# A nanobody against a DUF4279 protein

The surface this nanobody covered was a patchwork of strands, loops and short helical stretches on a DUF4279 domain-containing protein from Hyphomicrobiales. Every structure and binding effect described here was computed, and none was measured.

The target sequence: MTDNHPSQSADLISANIIVNLPADVPVPEISEFALYKEEVVNGYRHAYYASSIGDQDDLAVQDGLELLTGAIESARDDLQTVLKLEGCTVTLDIAIFPNLGFSTVSYALPPALARQLVELGIVFSVMMIMPSDLSE

The starting nanobody: QVQLAETGGGLVQPGGARTLSCAASESINDFKRIGWYRQAPGKPRELVAEITRASTAYYGDSLKGRFTISRDNAANTVNLQMNNLAPEDTALYYCNAKRLDYSILIGYWGQGTQVTVSS

Folding the sequences together gives this model.
């Protein structure tokens, strides 16, 4: 059994929304998410929005998924507006960064989040991203 | 340019104790995580301990409560207290600081300090 003191997990979570739309469509504003990058390639625009859940220092991944549920709910009208546009898609991209100190981890998708993603037609993606070996 | 400098390594007898210190060139409050990894020859680098800006500590599975990480904001250091050291703890110990920029994890590493526990 683990005898971890005083915390259980150091894994990090961030969440992003990626909006793919025709290049001539203005970049939308999406409540609860901040645009931080856009690029145009071959007539397509990819707009990247960050959730603020990544800003929290002590956020456990499971708690982050619960906060994301609320963020998606709050952004529902904006997301619906985007998804009604011809040629537009929305992906929710969840990045989990393992801390290399654990052999097995498990995270549950909250049922309310799953329901919202299905109802909205949002593509769901989870990535496990290992830390880069960078030297200064 | 972030610089991390480790001190406190050296030769230790089994059962002994040692404190490692990591000094940073920027405020330790600029990082989402800062802590210690170790690497023994021929083995992968593994987490020893990390601490957040709010002083929440995370530990690797293999430490069994022998190690304690702490922040010293006045000294701008992160310290690792190691107790009941064993030959298996022999490794190069690296300070590591992490900044999460949206979906990109940026890691900064010190040069490492050797801890050698005689068998």
């Amino acid at each position: 059994m683990t005898d971890n003191h005083p915390s259980q997990s150091a894994d990090l979570i961030s969440a992003n929304i990626i909006v793919n739309l025709p290049a001539d469509v203005p970049v939308p504003e999406i409540s609860e998410f901040a645009l931080y990058k856009e690029e145009v390639v071959n007539g397509y625009r990819h707009a990247y929005y960050a959730s603020s859940i990544g800003d929290q220092d002590d956020l456990a991944v499971q708690d982050g998924l619960e906060l994301l549920t609320g963020a998606i709910e709050s952004a529902r009208d904006d997301l619906q507006t985007v998804l009604k546009l011809e040629g537009c898609t929305v992906t929710l991209d969840i990045a989990i960064f393992p801390n290399l100190g654990f052999s097995t981890v498990s995270y549950a998708l909250p049922p309310a989040l799953a329901r919202q993603l299905v109802e909205l037609g949002i593509v769901f993606s989870v990535m496990m991203i290992m830390p880069s070996d960078l030297s200064e | 340019q972030v610089q991390l400098a480790e001190t406190g390594g050296g030769l230790v007898q089994p059962g002994g104790a040692r404190t490692l210190s990591c000094a940073a060139s920027e405020s330790i409050n600029d990082f989402k995580r800062i802590g210690w990894y170790r690497q023994a020859p021929g083995k992968p680098r593994e987490l020893v301990a990390e601490i957040t800006r709010a002083s929440t500590a995370y530990y690797g599975d293999s430490l069994k409560g022998r190690f304690t990480i702490s922040r010293d904001n006045a000294a701008n250091t992160v310290n690792l207290q190691m107790n009941n050291l064993a030959p298996e703890d022999t490794a190069l110990y690296y300070c590591n600081a992490k900044r999460l920029d949206y979906s990109i994890l940026i890691g900064y590493w010190g040069q490492g300090t050797q801890v050698t526990v005689s068998s």

Numbering ran sequentially along each chain, without an antibody scheme. Every mutation was in the nanobody, and each mutant was compared with the parent sequence, the best design up to that point.

## T52N, Y59Q and Y102M

In CDR2, Thr52 hydrogen-bonded to target Asp58, and Tyr59 grazed target Asn4 and Pro6. In CDR3, Tyr102 rested against target Tyr36. Predicted affinity after T52N, Y59Q and Y102M was reduced. No reliable binding arrangement emerged, and no single mutation could be blamed.

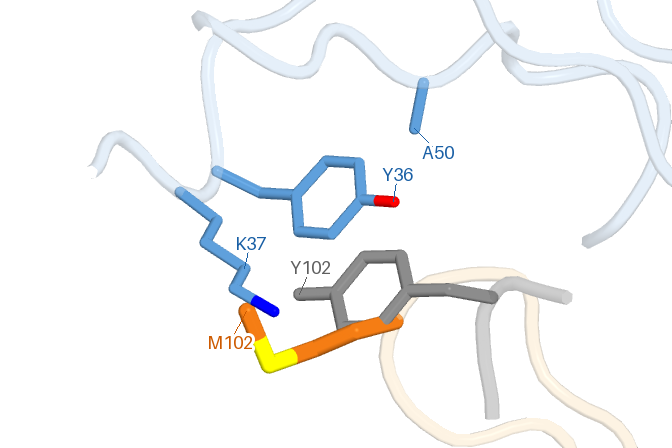
Y102M beside target Tyr36, Lys37 and Ala50, with the old side chain gray, the new one orange and target residues blue. Only one of the repeated predictions is pictured each time, with dashes for its possible hydrogen bonds; only those that persist from model to model count as bonds in the text.

## R53G

Arg53, in CDR2, formed a salt bridge with target Asp57. Against the parent sequence, R53G lost on predicted binding. The mutant could not be placed with confidence, probably because glycine offered the aspartate neither a countercharge nor a side chain to lean on.

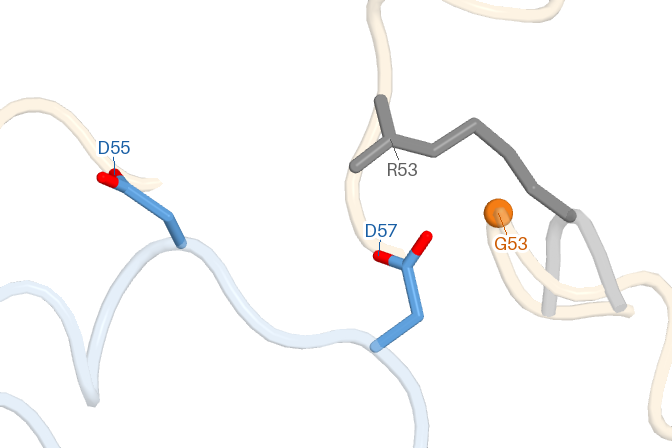
R53G with target Asp55 and Asp57.

## R53L, Y59N and G107S

Here leucine replaced the salt-bridging Arg53, while Tyr59 and CDR3's Gly107 also changed; the glycine had brushed target Leu134 and Glu136. Modelled binding, given these mutations, dropped. The complex was uncertain. Losing the positive charge again was a plausible cause, though not an isolated one.

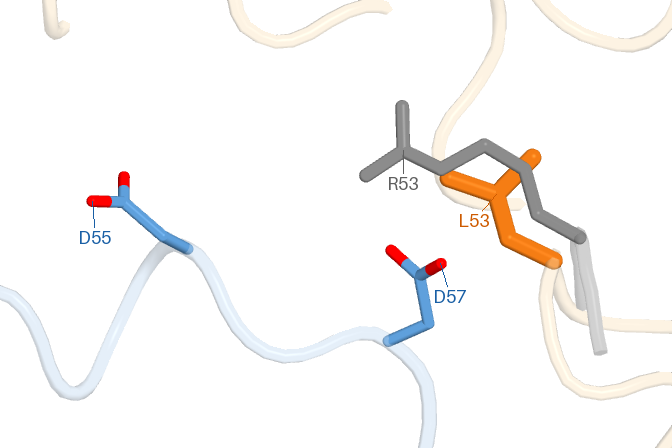
R53L, laid onto the parent's pose, with target Asp55 and Asp57.

## S103P

Ser103, in CDR3, lightly touched target Ser14, Asn16, Tyr36 and Phe97. With S103P installed, the nanobody was predicted to be an inferior binder. It found no dependable position. Proline lacks both a hydroxyl and a backbone NH, and may have constrained the loop unfavorably.

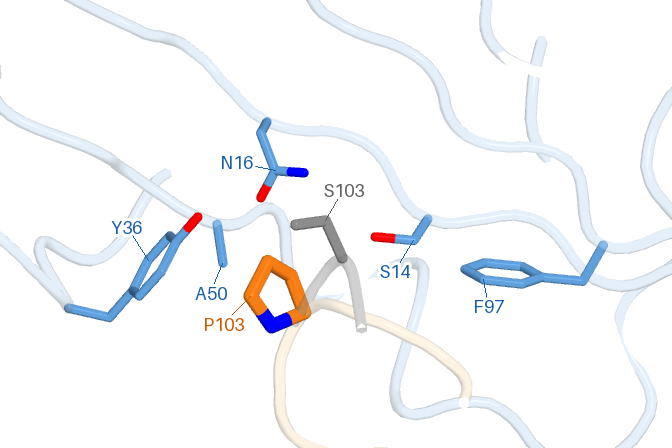
S103P among target Ser14, Asn16, Tyr36, Ala50 and Phe97.

## R33L

Arg33, in CDR1, lay against target Leu12 and hydrogen-bonded to the backbone of target Asp57. If R33L was made, the nanobody was expected to bind worse. No trustworthy complex resulted. Leucine could offer hydrophobic contact, but presumably missed arginine's reach and hydrogen bonding.

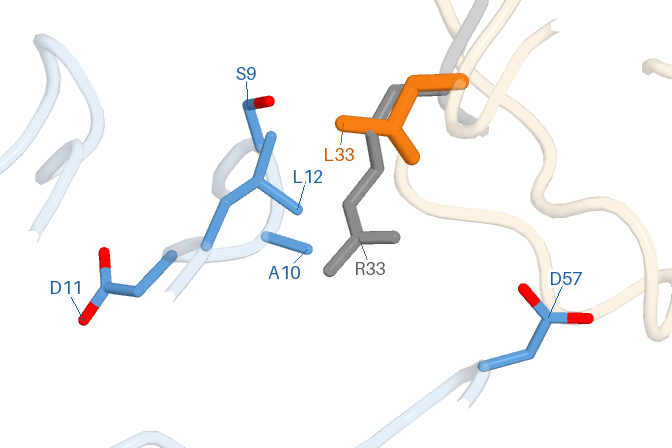
R33L with target Ala10, Leu12 and Asp57.

## Y58F

Tyr58, in CDR2, covered target Ser9 and Ala10. It seemed that Y58F left predicted affinity higher, and this mutant became the parent sequence. Phenylalanine touched the same residues, so contacts did not explain the gain; perhaps the hydroxyl had been costly to shield from water.

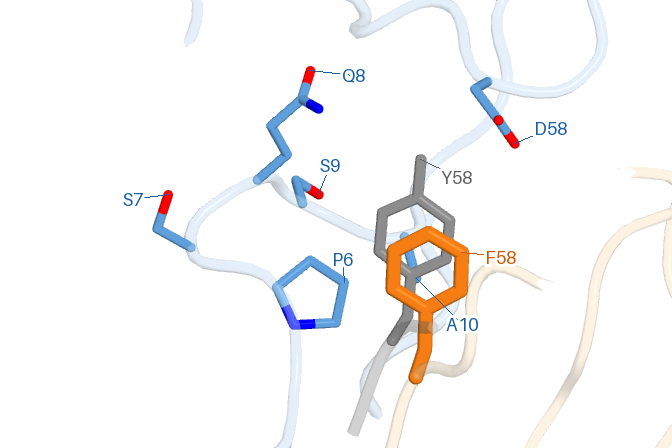
Y58F with target Ser9, Ala10 and Asp58.

## R33Y and S103P

Arg33 now hydrogen-bonded to the backbone of target Ala10 and Asp57, and Ser103 to target Asn16. Computed affinity after R33Y and S103P was sharply reduced. The placement was unreliable. Both mutations removed side chains with polar partners, so either could have contributed.

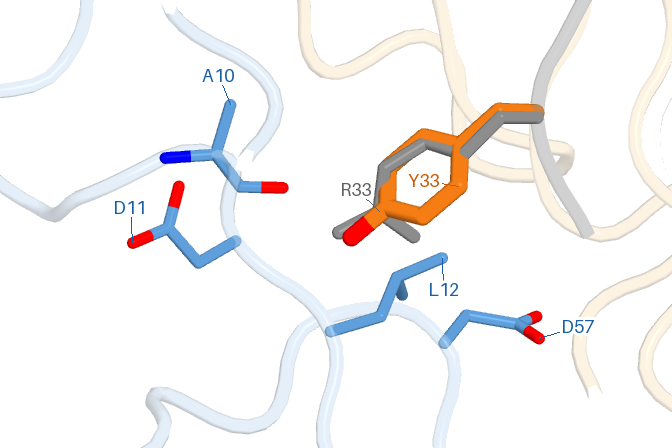
R33Y, laid onto the parent's pose, with target Ala10, Leu12 and Asp57.

## R53N and A57L

Arg53 still paired with target Asp57, whereas the nanobody's Ala57, also in CDR2, had no consistent partner. Against the parent sequence, R53N with A57L lost heavily on predicted binding. No convincing complex formed. Neutral asparagine could not replace a salt bridge, although the added leucine might also have mattered.

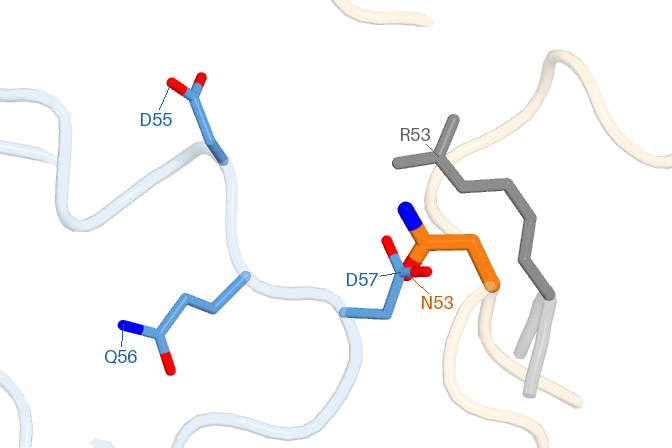
R53N, laid onto the parent's pose, with target Asp55, Gln56 and Asp57.

## Y59S and Y102I

Tyr59 made no lasting contact, while Tyr102 nestled against target Tyr36 and Ala50. Modelled binding, given Y59S and Y102I, dropped steeply. The geometry was unresolved. Branched isoleucine may have fitted poorly where a flat ring had been, or Tyr59 may have supported the nanobody's own structure.

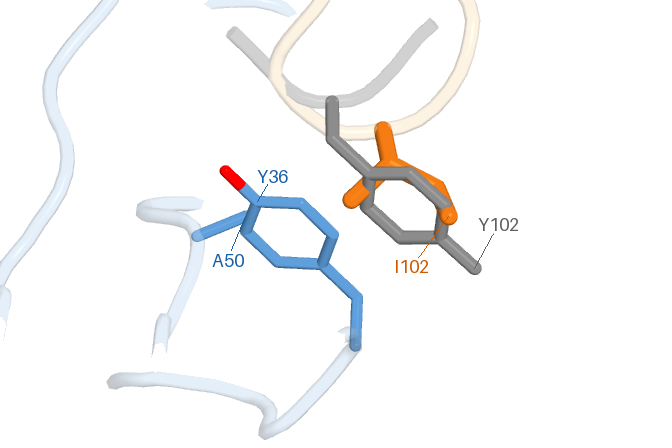
Y102I, laid onto the parent's pose, with target Tyr36 and Ala50.

## Y59L, Y102M and G107W

Tyr59 and Tyr102 began as before, and Gly107 skimmed target Leu134, Ser135 and Glu136. With Y59L, Y102M and G107W installed, the nanobody was a weaker binder in the prediction.

Leu59 grazed target Asn4, Met102 kept target Tyr36 but lost Ala50, and Trp107 met target Leu100, Pro131 and Leu134. The nanobody shifted: its Ser103 gained a hydrogen bond to target Ser14, and its Trp109 gained contact with target Leu134 while its Leu105 lost that contact. Tryptophan's bulk may have displaced a better fit.

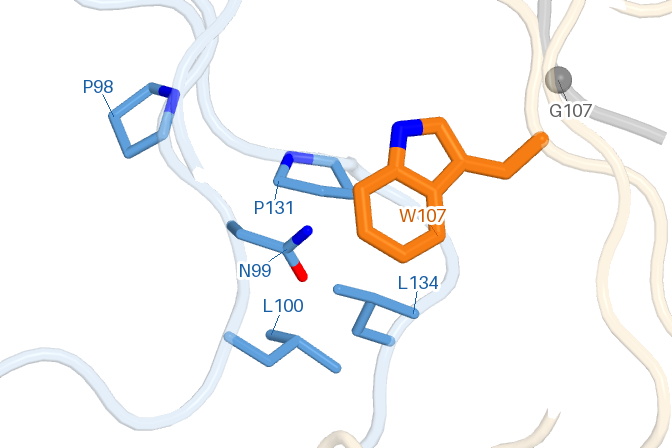
G107W with target Leu100, Pro131 and Leu134.

## A54F, F58Y and I106L

Ala54, in CDR2, brushed target Asp57 and Asp58; Phe58 covered target Ser9 and Ala10; and Ile106, in CDR3, grazed target Ser135 and Glu136. If all three were mutated, the nanobody was expected to bind far worse. Its position became uncertain. F58Y undid an earlier gain, and Phe54 may have crowded the aspartates, but their shares were unknown.

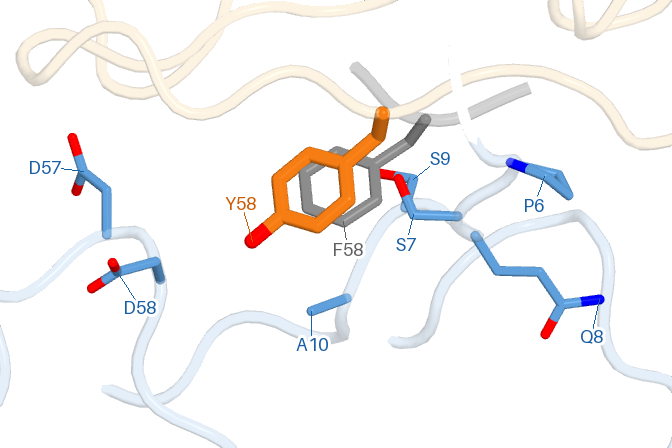
F58Y with target Ser9, Ala10 and Asp58.

## T52S

Thr52 hydrogen-bonded to target Asp58. It appeared that T52S left computed affinity higher, and the mutation was carried forward. Serine kept the bond, so contacts alone gave no explanation; shedding the methyl group perhaps let the hydroxyl settle more comfortably.

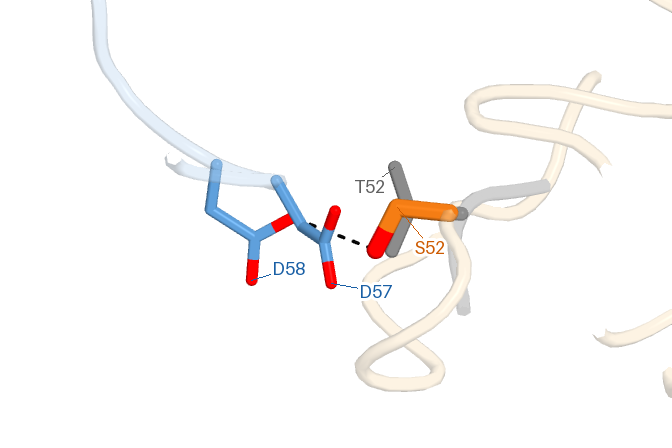
T52S with target Asp57 and Asp58.

## I104D and L105M

In CDR3, Ile104 had no steady partner, while Leu105 sat against target Leu12, Phe97 and Leu134. Predicted affinity after I104D and L105M was greatly improved, and both joined the parent sequence.

Asp104 just reached target Tyr36, and Met105 kept leucine's partners. The nanobody's Tyr37 switched its hydrogen bond to the backbone of target Asn99, and its Trp109 met target Pro131. Its Glu50 lost a bond to Asn99, and its Leu100 left target Ser14. Flexible methionine may have fitted the hydrophobic patch better, or aspartate suited an exposed position; their effects were not separated.

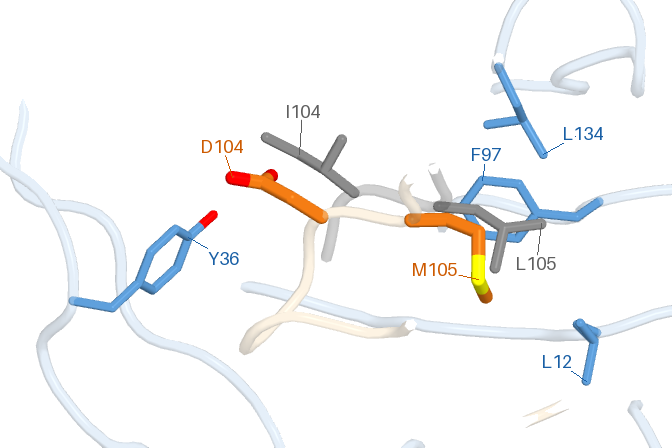
L105M and I104D with target Leu12, Tyr36, Phe97 and Leu134.

## E50L

Glu50, in CDR2, now only brushed target Ala10 and Asn99. Against the parent sequence, E50L lost by a wide margin on predicted binding. No credible complex remained. Such light contacts hardly explained this, but leucine could not recover the earlier hydrogen bond to Asn99, suggesting that polarity mattered here.

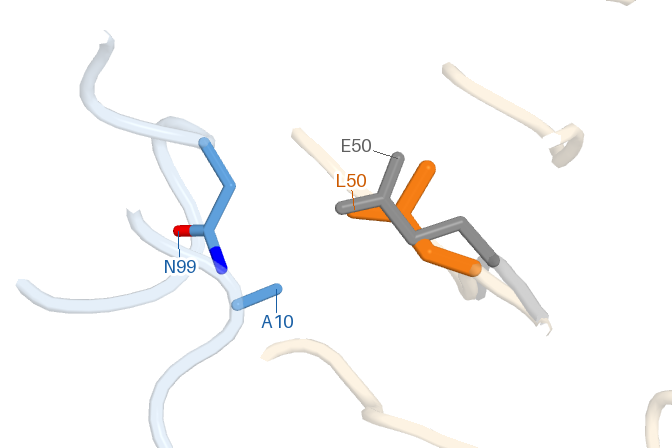
E50L, laid onto the parent's pose, with target Ala10 and Asn99.

## D30K, T56N and Y102H

Asp30, in CDR1, had no stable contact; Thr56, in CDR2, hydrogen-bonded to target Asp58; and Tyr102 touched target Tyr36 and Ala50. Modelled binding, given D30K, T56N and Y102H, rose, and all three were kept.

Lys30 remained unpartnered, Asn56 both bonded to and lay against target Asp58, and His102 retained target Tyr36. The nanobody's Arg33 exchanged its bond to target Asp57's backbone for one to Ala10's and a salt bridge with Asp58, while its Glu50 regained its bond to target Asn99. Better complementarity to an acidic target was plausible, but no mutation earned individual credit.

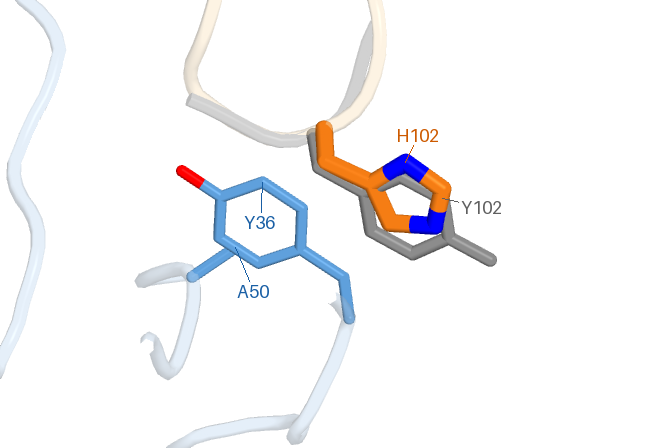
Y102H with target Tyr36 and Ala50.

## What this target wanted

That last mutant was the best overall, with a confidently modelled interface and predicted binding far better than at the start. It carried D30K, T52S, T56N, Y58F, Y102H, I104D and L105M.

The final sequence: QVQLAETGGGLVQPGGARTLSCAASESINKFKRIGWYRQAPGKPRELVAEISRASNAFYGDSLKGRFTISRDNAANTVNLQMNNLAPEDTALYYCNAKRLDHSDMIGYWGQGTQVTVSS

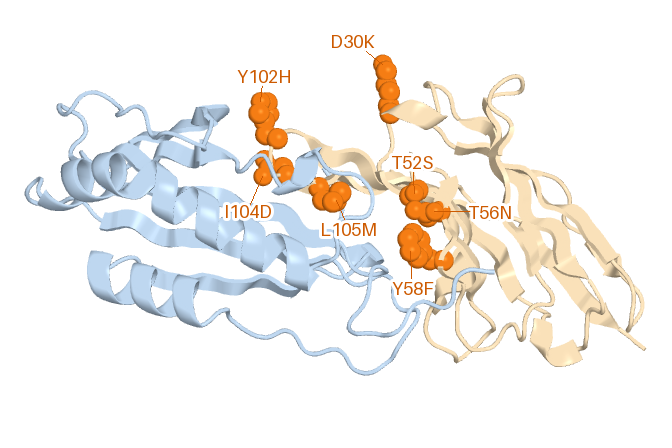
The final complex, with the target pale blue, the nanobody pale orange and side chains differing from the start as orange spheres.

The predictions favored meeting target Asp57 and Asp58 with positive charges, from the nanobody's Lys32, Arg33 and Arg53, and small hydrogen-bond donors, Ser52 and Asn56. They favored phenylalanine at nanobody position 58, over target Ser9 and Ala10, and polar Glu50 and Tyr37 beside target Asn99.

In CDR3, the favored design placed the His102 ring against target Tyr36, Ser103 within hydrogen-bonding reach of target Ser14, Ala15 and Asn16, and Asp104 in a salt bridge with target Lys37. Hydrophobic Met105 covered target Leu12, Phe97 and Leu134.

The predictions argued against removing Arg33 or Arg53, or placing leucine at nanobody position 50 or proline at 103. Replacing Tyr59, putting aliphatic residues at 102 and adding bulk at 54 or 107 also looked unfavorable, though these were tested only in combinations.